The target is an Rrf2 family transcriptional regulator from unclassified Candidatus Omnitrophota.

Target sequence, possibly a single domain: MRLINKNIYYAVRSLVYIAQKQDEMTSVAELVSKLKMRRAFLRRILQVLSKRGILKSLKGKGGGFLLNTQPSKLRIIDVIRIFRGKIDIMNCLLEKDVCPHPDECVLMAKMKDIERKLYRTLKTTTIATLLKSRPRRQ

Starting nanobody, numbered sequentially along the chain: QVQLVQSGGGLVQAGGSLRLSCAASVRDFSDRDFGWYRQAPGKQRELVADILPSGSALYADSGKGRFTISRDNAKNTVYLQMNRLKPEDTAVYYCHADALGPLRPDAWGQGTQVTVSS

Predicted structure:
Amino acid sequence: MRLINKNIYYAVRSLVYIAQKQDEMTSVAELVSKLKMRRAFLRRILQVLSKRGILKSLKGKGGGFLLNTQPSKLRIIDVIRIFRGKIDIMNCLLEKDVCPHPDECVLMAKMKDIERKLYRTLKTTTIATLLKSRPRRQ
Amino acid sequence: QVQLVQSGGGLVQAGGSLRLSCAASVRDFSDRDFGWYRQAPGKQRELVADILPSGSALYADSGKGRFTISRDNAKNTVYLQMNRLKPEDTAVYYCHADALGPLRPDAWGQGTQVTVSS
């Protein structure tokens, strides 16, 4: 099971693109063109983000989406929570119940340390972080 | 809204123990990470320990080996057990609940004084 599934990946990519546009409305058609994904798929993602208060939407001609909050307040872990609900990083790293005595297992202690580091990275990486980290030229 | 009500603390002699409690009035307690911070006079507020929804904990070096953070999801309560207390641990201790998104900001408890006498 992947921590970042397709819904989460394209949600983050959509949010980054919308954040780059600042106060300018972003249409579903723009995102389809930029992200090269099916319209129905992206529309569903954007509707979820809107229902959760991340985006504002305006229907009709000239409509689209805007961020409903600052990019610096949108953490990657927040997007993951929207699409997966409860986050269980250990379940993505290890088969369930693999260690009969987890409190005494050295390998399990190392995996818990990895879980904590991943969790912290997802908490500290925001949509604003992804804007600032863009490569100059590729 | 998130409300955090702290209890515990007080005056203790060096080498003693205290248990701090933080009762959270929140929806989705089990999905939040919580932490304990402290602020000594004239110093910046600093992390003491935090705990993930999974129960995995992180400790600052100052309390590592002496302090234990835990959570009880059934009681919506977070604890900090502090053992072998030193005068340097004297500070106001705050519990903290992390945000669950941009529309649900983080929250802080009211603070509790811990004073460790030599």

All structures and binding effects described here are computed, not measured.

The first candidate changes the binder at L52M in CDR2 and L103F in CDR3. Neither leucine has contacts we can assign, because the starting design cannot be placed reliably on the target. The variant is predicted to engage the target more strongly than the start, and it becomes the baseline. M52 lies against the target's Y119, while F103 covers its G53, I54 and T69. Hydrophobic contact at separate patches may settle the pose, though this candidate cannot say which change matters.

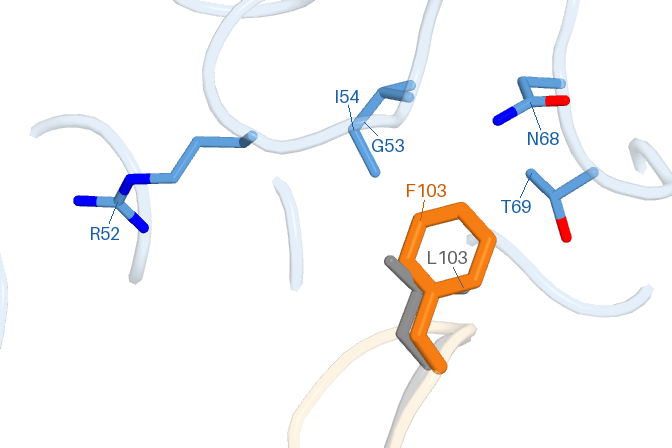
L103F beside target R52, G53, I54, N68 and T69, with the old side chain gray, the new one orange and target residues blue. Here and below, any dashes link polar atoms that lie close in one sampled model; the text follows the consensus of the predictions, so the two can differ.

Next come D98E and G101V, both in CDR3. The binder's D98 forms salt bridges with target R75 and K123, and its G101 only grazes target D78. The pair brings a large predicted loss in affinity and is dropped. No dependable pose remains. Glutamate keeps the charge but may overshoot its partners, and valine may restrict the loop; either could be responsible.

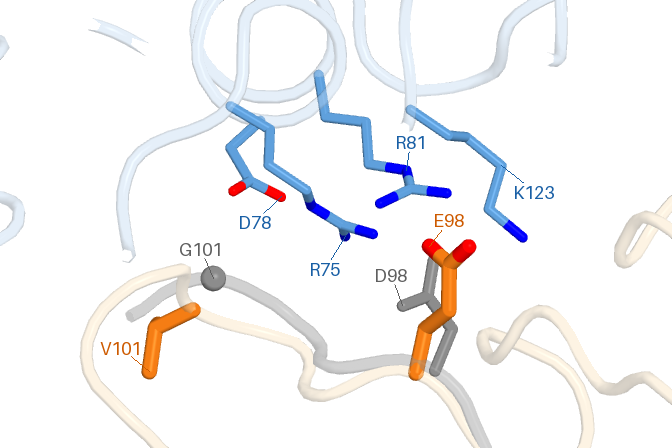
D98E and G101V laid onto the earlier design's pose, with target R75, D78, R81 and K123.

D33T replaces a CDR1 aspartate that pairs with target R81 and K123 and both hydrogen-bonds to and rests against target Y119. Following this change, the modelled complex shows impaired binding, so D33 stays. The variant's placement is uncertain. Threonine can still hydrogen-bond, but it probably cannot stand in for a negative charge among these basic residues.

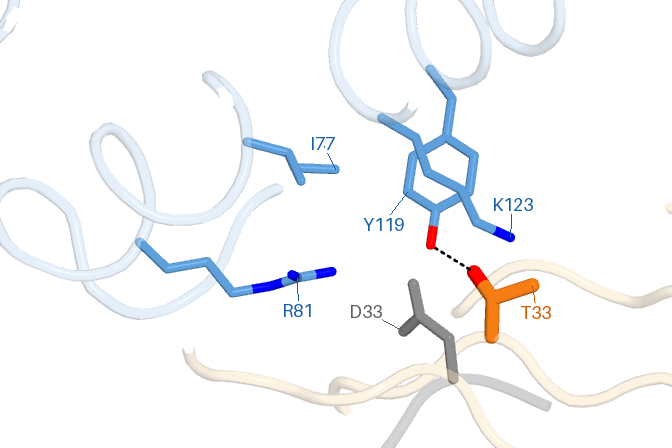
D33T with target I77, R81, Y119 and K123.

D98L puts leucine in place of the binder aspartate that bridges target R75 and K123. For this variant the predicted affinity declines, and the baseline stands. Again there is no trustworthy pose. Leucine is similar in shape to aspartate, which suggests that the missing charge is the trouble.

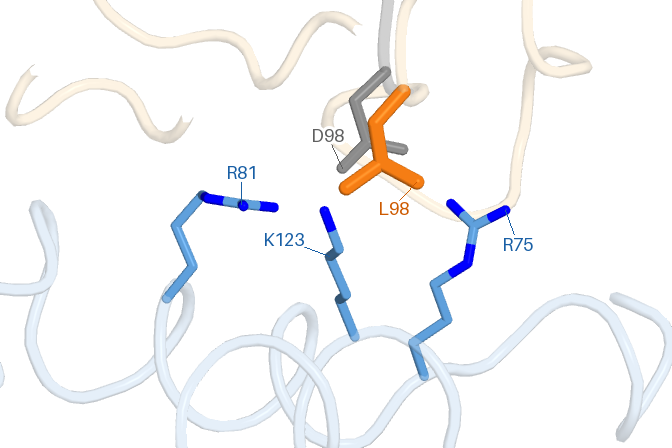
D98L with target R75, R81 and K123.

L58M alters a CDR2 leucine that leans on target R116. The modelled complex suggests that binding is essentially unchanged, and the change is not kept. Methionine leans on the same arginine. Elsewhere, binder G101 gains a backbone hydrogen bond to target D78, while binder D33 and D50 lose salt bridges to target R81 and K123, respectively. These shifts apparently balance out.

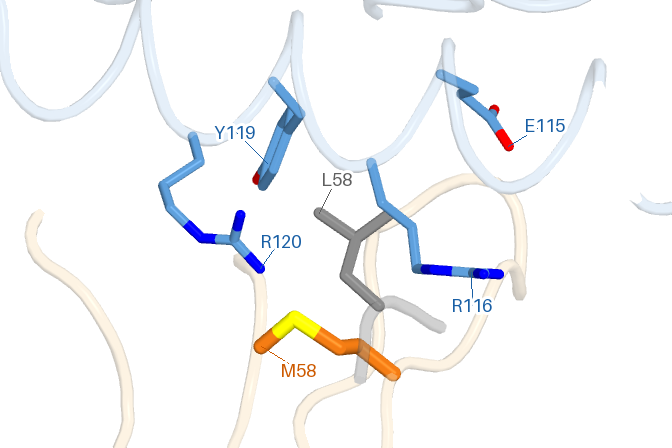
L58M with target E115, R116, Y119 and R120.

S56N changes a CDR2 serine that just brushes target E115. The variant is predicted to engage the target more strongly than the baseline does, and takes its place. N56 hydrogen-bonds to the target's K112 backbone, E115 and R116, and also packs against R116. Binder M52 and P53 settle onto target R116 and Y119, although the D33–R81 and D50–K123 salt bridges go. The longer amide, both donor and acceptor, seems to reach partners along this helix that serine cannot.

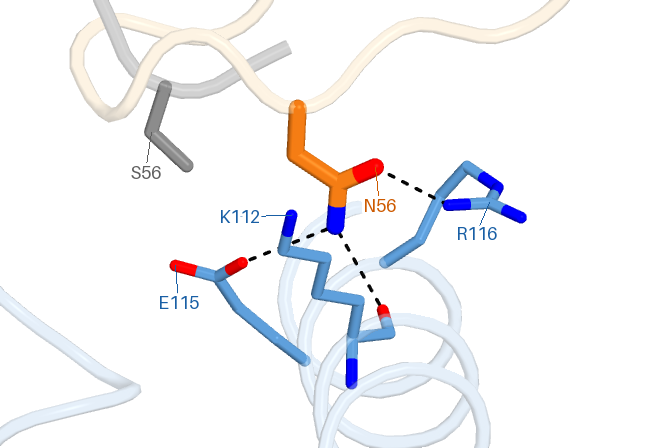
S56N with target K112, E115 and R116.

G101A adds a methyl group to the CDR3 glycine, whose backbone now hydrogen-bonds to target D78. The computed result is a loss in affinity, so glycine is retained. A101 makes no consistent contact with the target. Since even this small addition costs something, the loop probably needs glycine's backbone freedom or its lack of bulk.

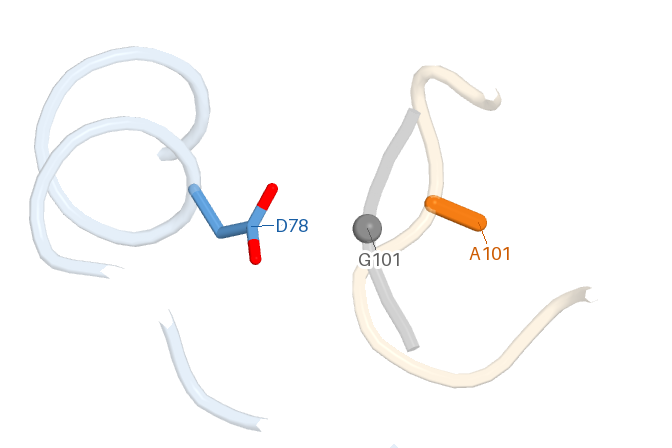
G101A with target D78.

M52V shortens the binder methionine lying across target E115, R116 and Y119. Following this change, the complex shows impaired binding in the prediction, and M52 stays. Valine still touches R116 and Y119 but not E115, and binder D33 loses its hydrogen bond and packing with Y119. A new salt bridge from binder D50 to target R116 does not make up the difference. A short, branched side chain likely covers too little of the helix.

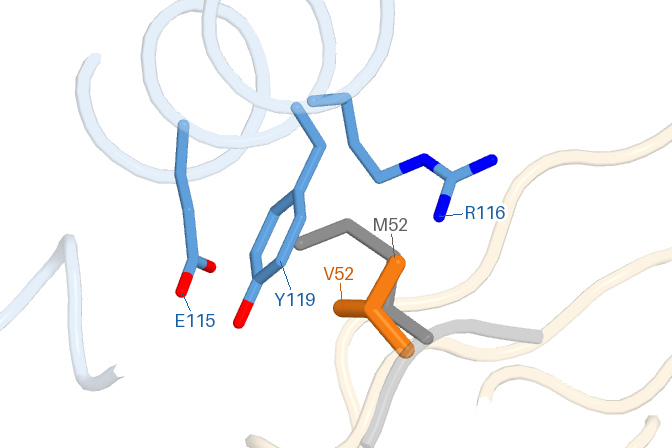
M52V with target E115, R116 and Y119.

D98K and F103L arrive together in CDR3, where D98 pairs with target R75 and K123 and F103 covers target G53, I54 and T69. Predicted affinity declines sharply, and both are discarded. The binder no longer finds a convincing pose. Lysine would face like charges and leucine gives up the aromatic ring, so both are plausible causes.

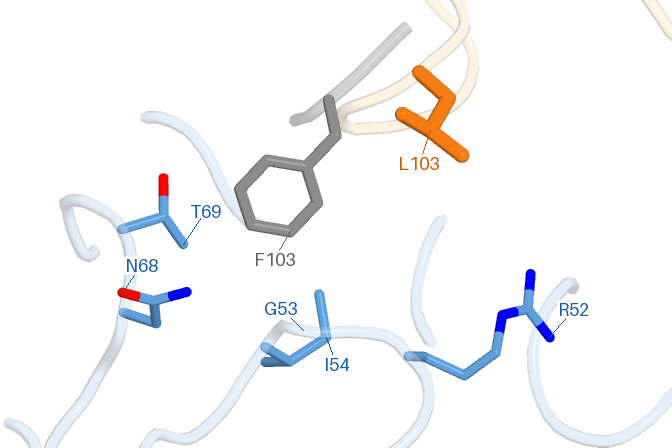
F103L, with the variant laid onto the earlier design's pose, near target R52, G53, I54, N68 and T69.

D50Q neutralizes a CDR2 aspartate that has no persistent target contact in this baseline. The model suggests that this does not appreciably change binding, and it is not carried forward. Q50 only skims target K123, and binder D33 stops packing against that lysine. The charge at position 50 appears dispensable in this setting.

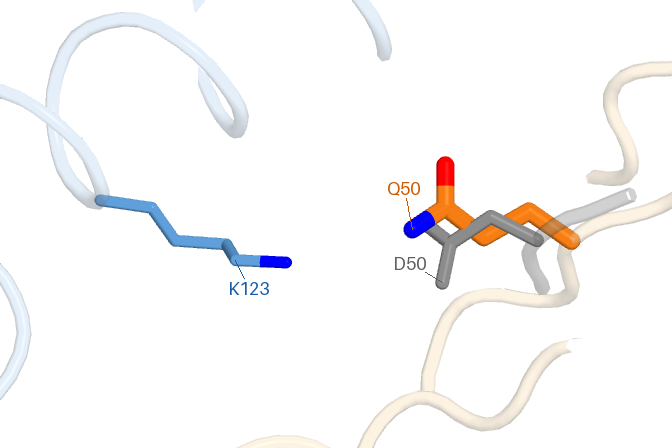
D50Q with target K123.

M52L restores the binder's original leucine where methionine packs against target E115, R116 and Y119. The variant is predicted to engage the target about as strongly as the baseline, which keeps M52. Leucine covers the same residues, so either long hydrophobic side chain seems adequate. This also hints that L103F supplied the first candidate's gain, although the background has since changed.

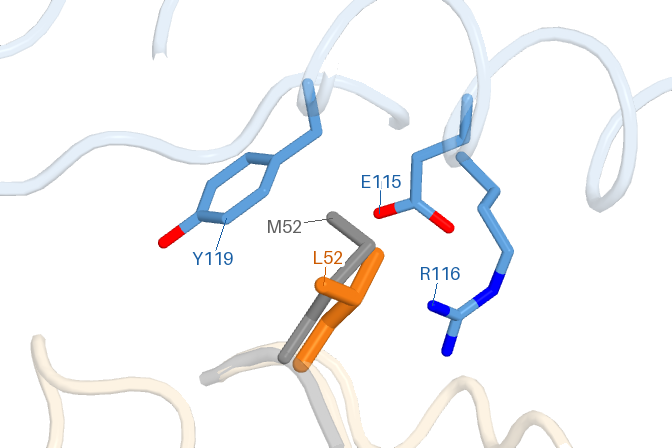
M52L with target E115, R116 and Y119.

G101Y and F103W enlarge CDR3 at the glycine bonded to target D78 and the phenylalanine on target G53, I54 and T69. The prediction is a large loss in affinity, and the baseline holds. Y101 makes only glancing contact with target R52 and D78. W103 shifts onto R52 and I54, and binder P102 leaves I54 and T69 for D78. The added bulk seems to displace the loop tip. Given the result for G101A, tyrosine is suspect, but tryptophan's share is unknown.

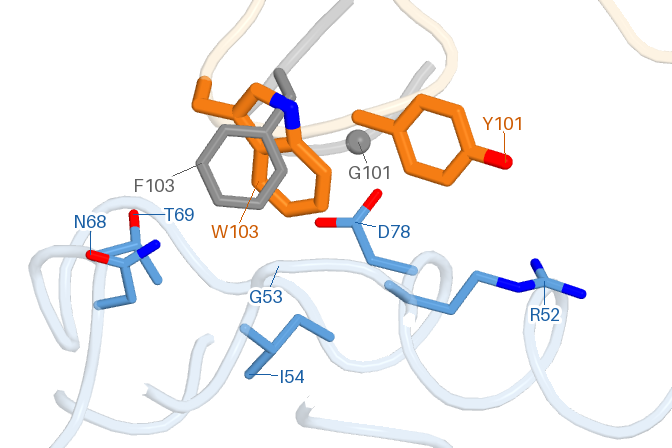
G101Y and F103W with target R52, G53, I54, N68, T69 and D78.

D50H in CDR2 is combined with A99L in CDR3. D50 has no steady partner, while A99 hydrogen-bonds through its backbone to target R75. Following these changes, the modelled complex shows severely impaired binding, and neither is kept. The pose becomes unreliable. Histidine may fit poorly, or leucine may suit the charged surroundings of R75 badly, but the contacts do not decide between them.

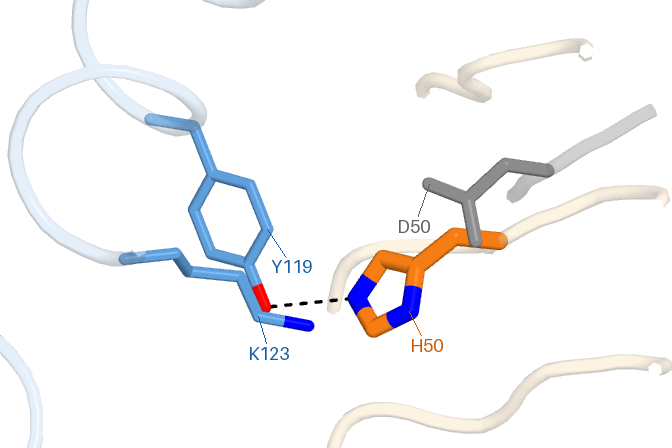
D50H with target Y119 and K123.

L58G removes the CDR2 side chain resting on target R116. For this variant the predicted affinity improves, making it the new baseline. G58 hardly touches R116 and nothing is gained elsewhere, so the contacts do not explain the result. As methionine was neutral here, one possibility is that shedding a bulky side chain lets CDR2 sit more comfortably.

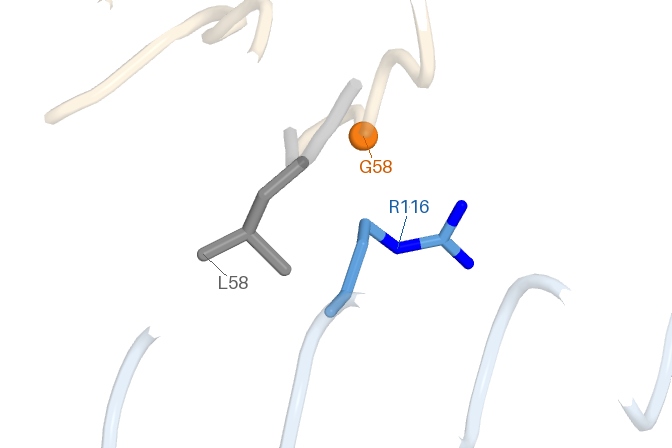
L58G with target R116.

A99R puts a long, basic side chain on the CDR3 residue whose backbone bonds to target R75. The modelled complex suggests that this tightens binding, and it joins the baseline. R99 keeps that bond, packs along R75, hydrogen-bonds to the target's K73 backbone and forms a salt bridge with its D78. These gains apparently outweigh the like charge of R75, the loss of binder G101's bond to D78 and binder F103's departure from target T69. Even a largely basic surface can accept arginine where an acidic partner is within reach.

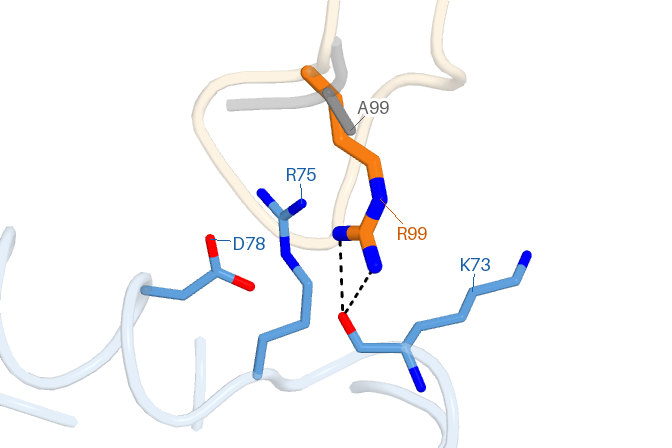
A99R with target K73, R75 and D78.

M52N places a polar amide where the binder's methionine spans target E115, R116 and Y119. The variant is predicted to engage the target less strongly than the baseline and is set aside. N52 hydrogen-bonds to E115 and still touches Y119, but no longer packs on E115 or R116, and binder N56 loses its bond to the target's K112 backbone. New polar contacts, including binder D50 with target R116, do not compensate. As with valine, reduced hydrophobic coverage is the likely cost.

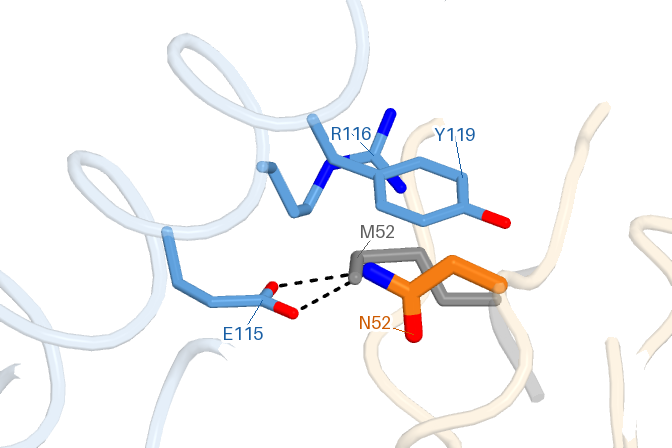
M52N with target E115, R116 and Y119.

A57G trims a CDR2 alanine that is only in marginal contact with target R116. The calculation gives no real change in affinity, so A57 remains. G57 gains a backbone hydrogen bond to R116, while binder D31 loses its salt bridge with target K86, and the two effects may cancel.

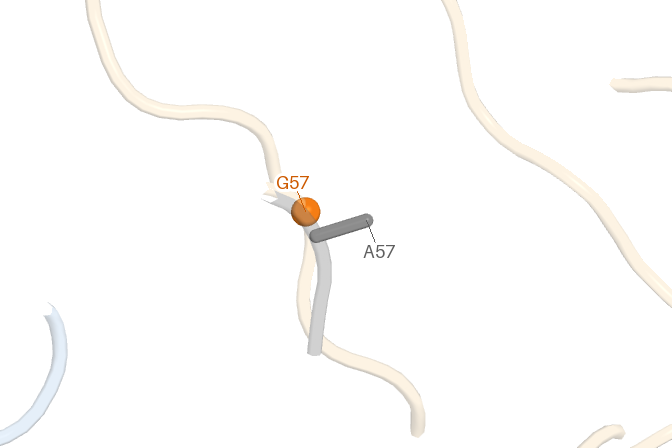
A57G, with no target residue close enough to be drawn.

The best design overall carries L52M, S56N, L58G, A99R and L103F. It is predicted to bind far better than the start, with moderate confidence in the modelled interface.

Final sequence: QVQLVQSGGGLVQAGGSLRLSCAASVRDFSDRDFGWYRQAPGKQRELVADIMPSGNAGYADSGKGRFTISRDNAKNTVYLQMNRLKPEDTAVYYCHADRLGPFRPDAWGQGTQVTVSS

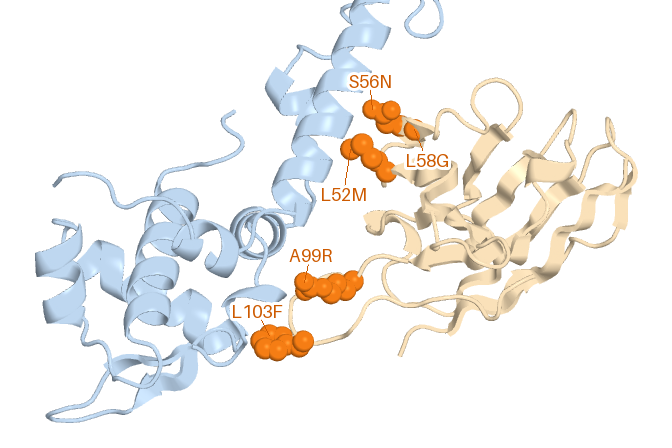
The whole final complex, with the target pale blue, the binder pale orange and the side chains that differ from the start as orange spheres.

For this target, the predictions favor short acidic side chains at binder positions 33 and 98, with D33 against target Y119 and K123 and D98 between target R75 and K123. Binder D31 and D50 also pair with target K86 and R120, though these contacts look less critical. Along the target helix from K112 to Y119, the models prefer methionine or leucine at binder position 52, asparagine at 56 and glycine at 58. In CDR3 they favor arginine at 99 to reach target D78, glycine at 101, and P102 and F103 against the patch around target I54, while binder L100 rests on target R81.

They argue against removing the charge at binder position 33 or 98, putting a short or polar residue at 52, or adding a side chain at 101. Glutamate or lysine at 98, histidine at 50, leucine at 99, and leucine or tryptophan at 103 fare badly only in paired changes, so their individual costs remain uncertain.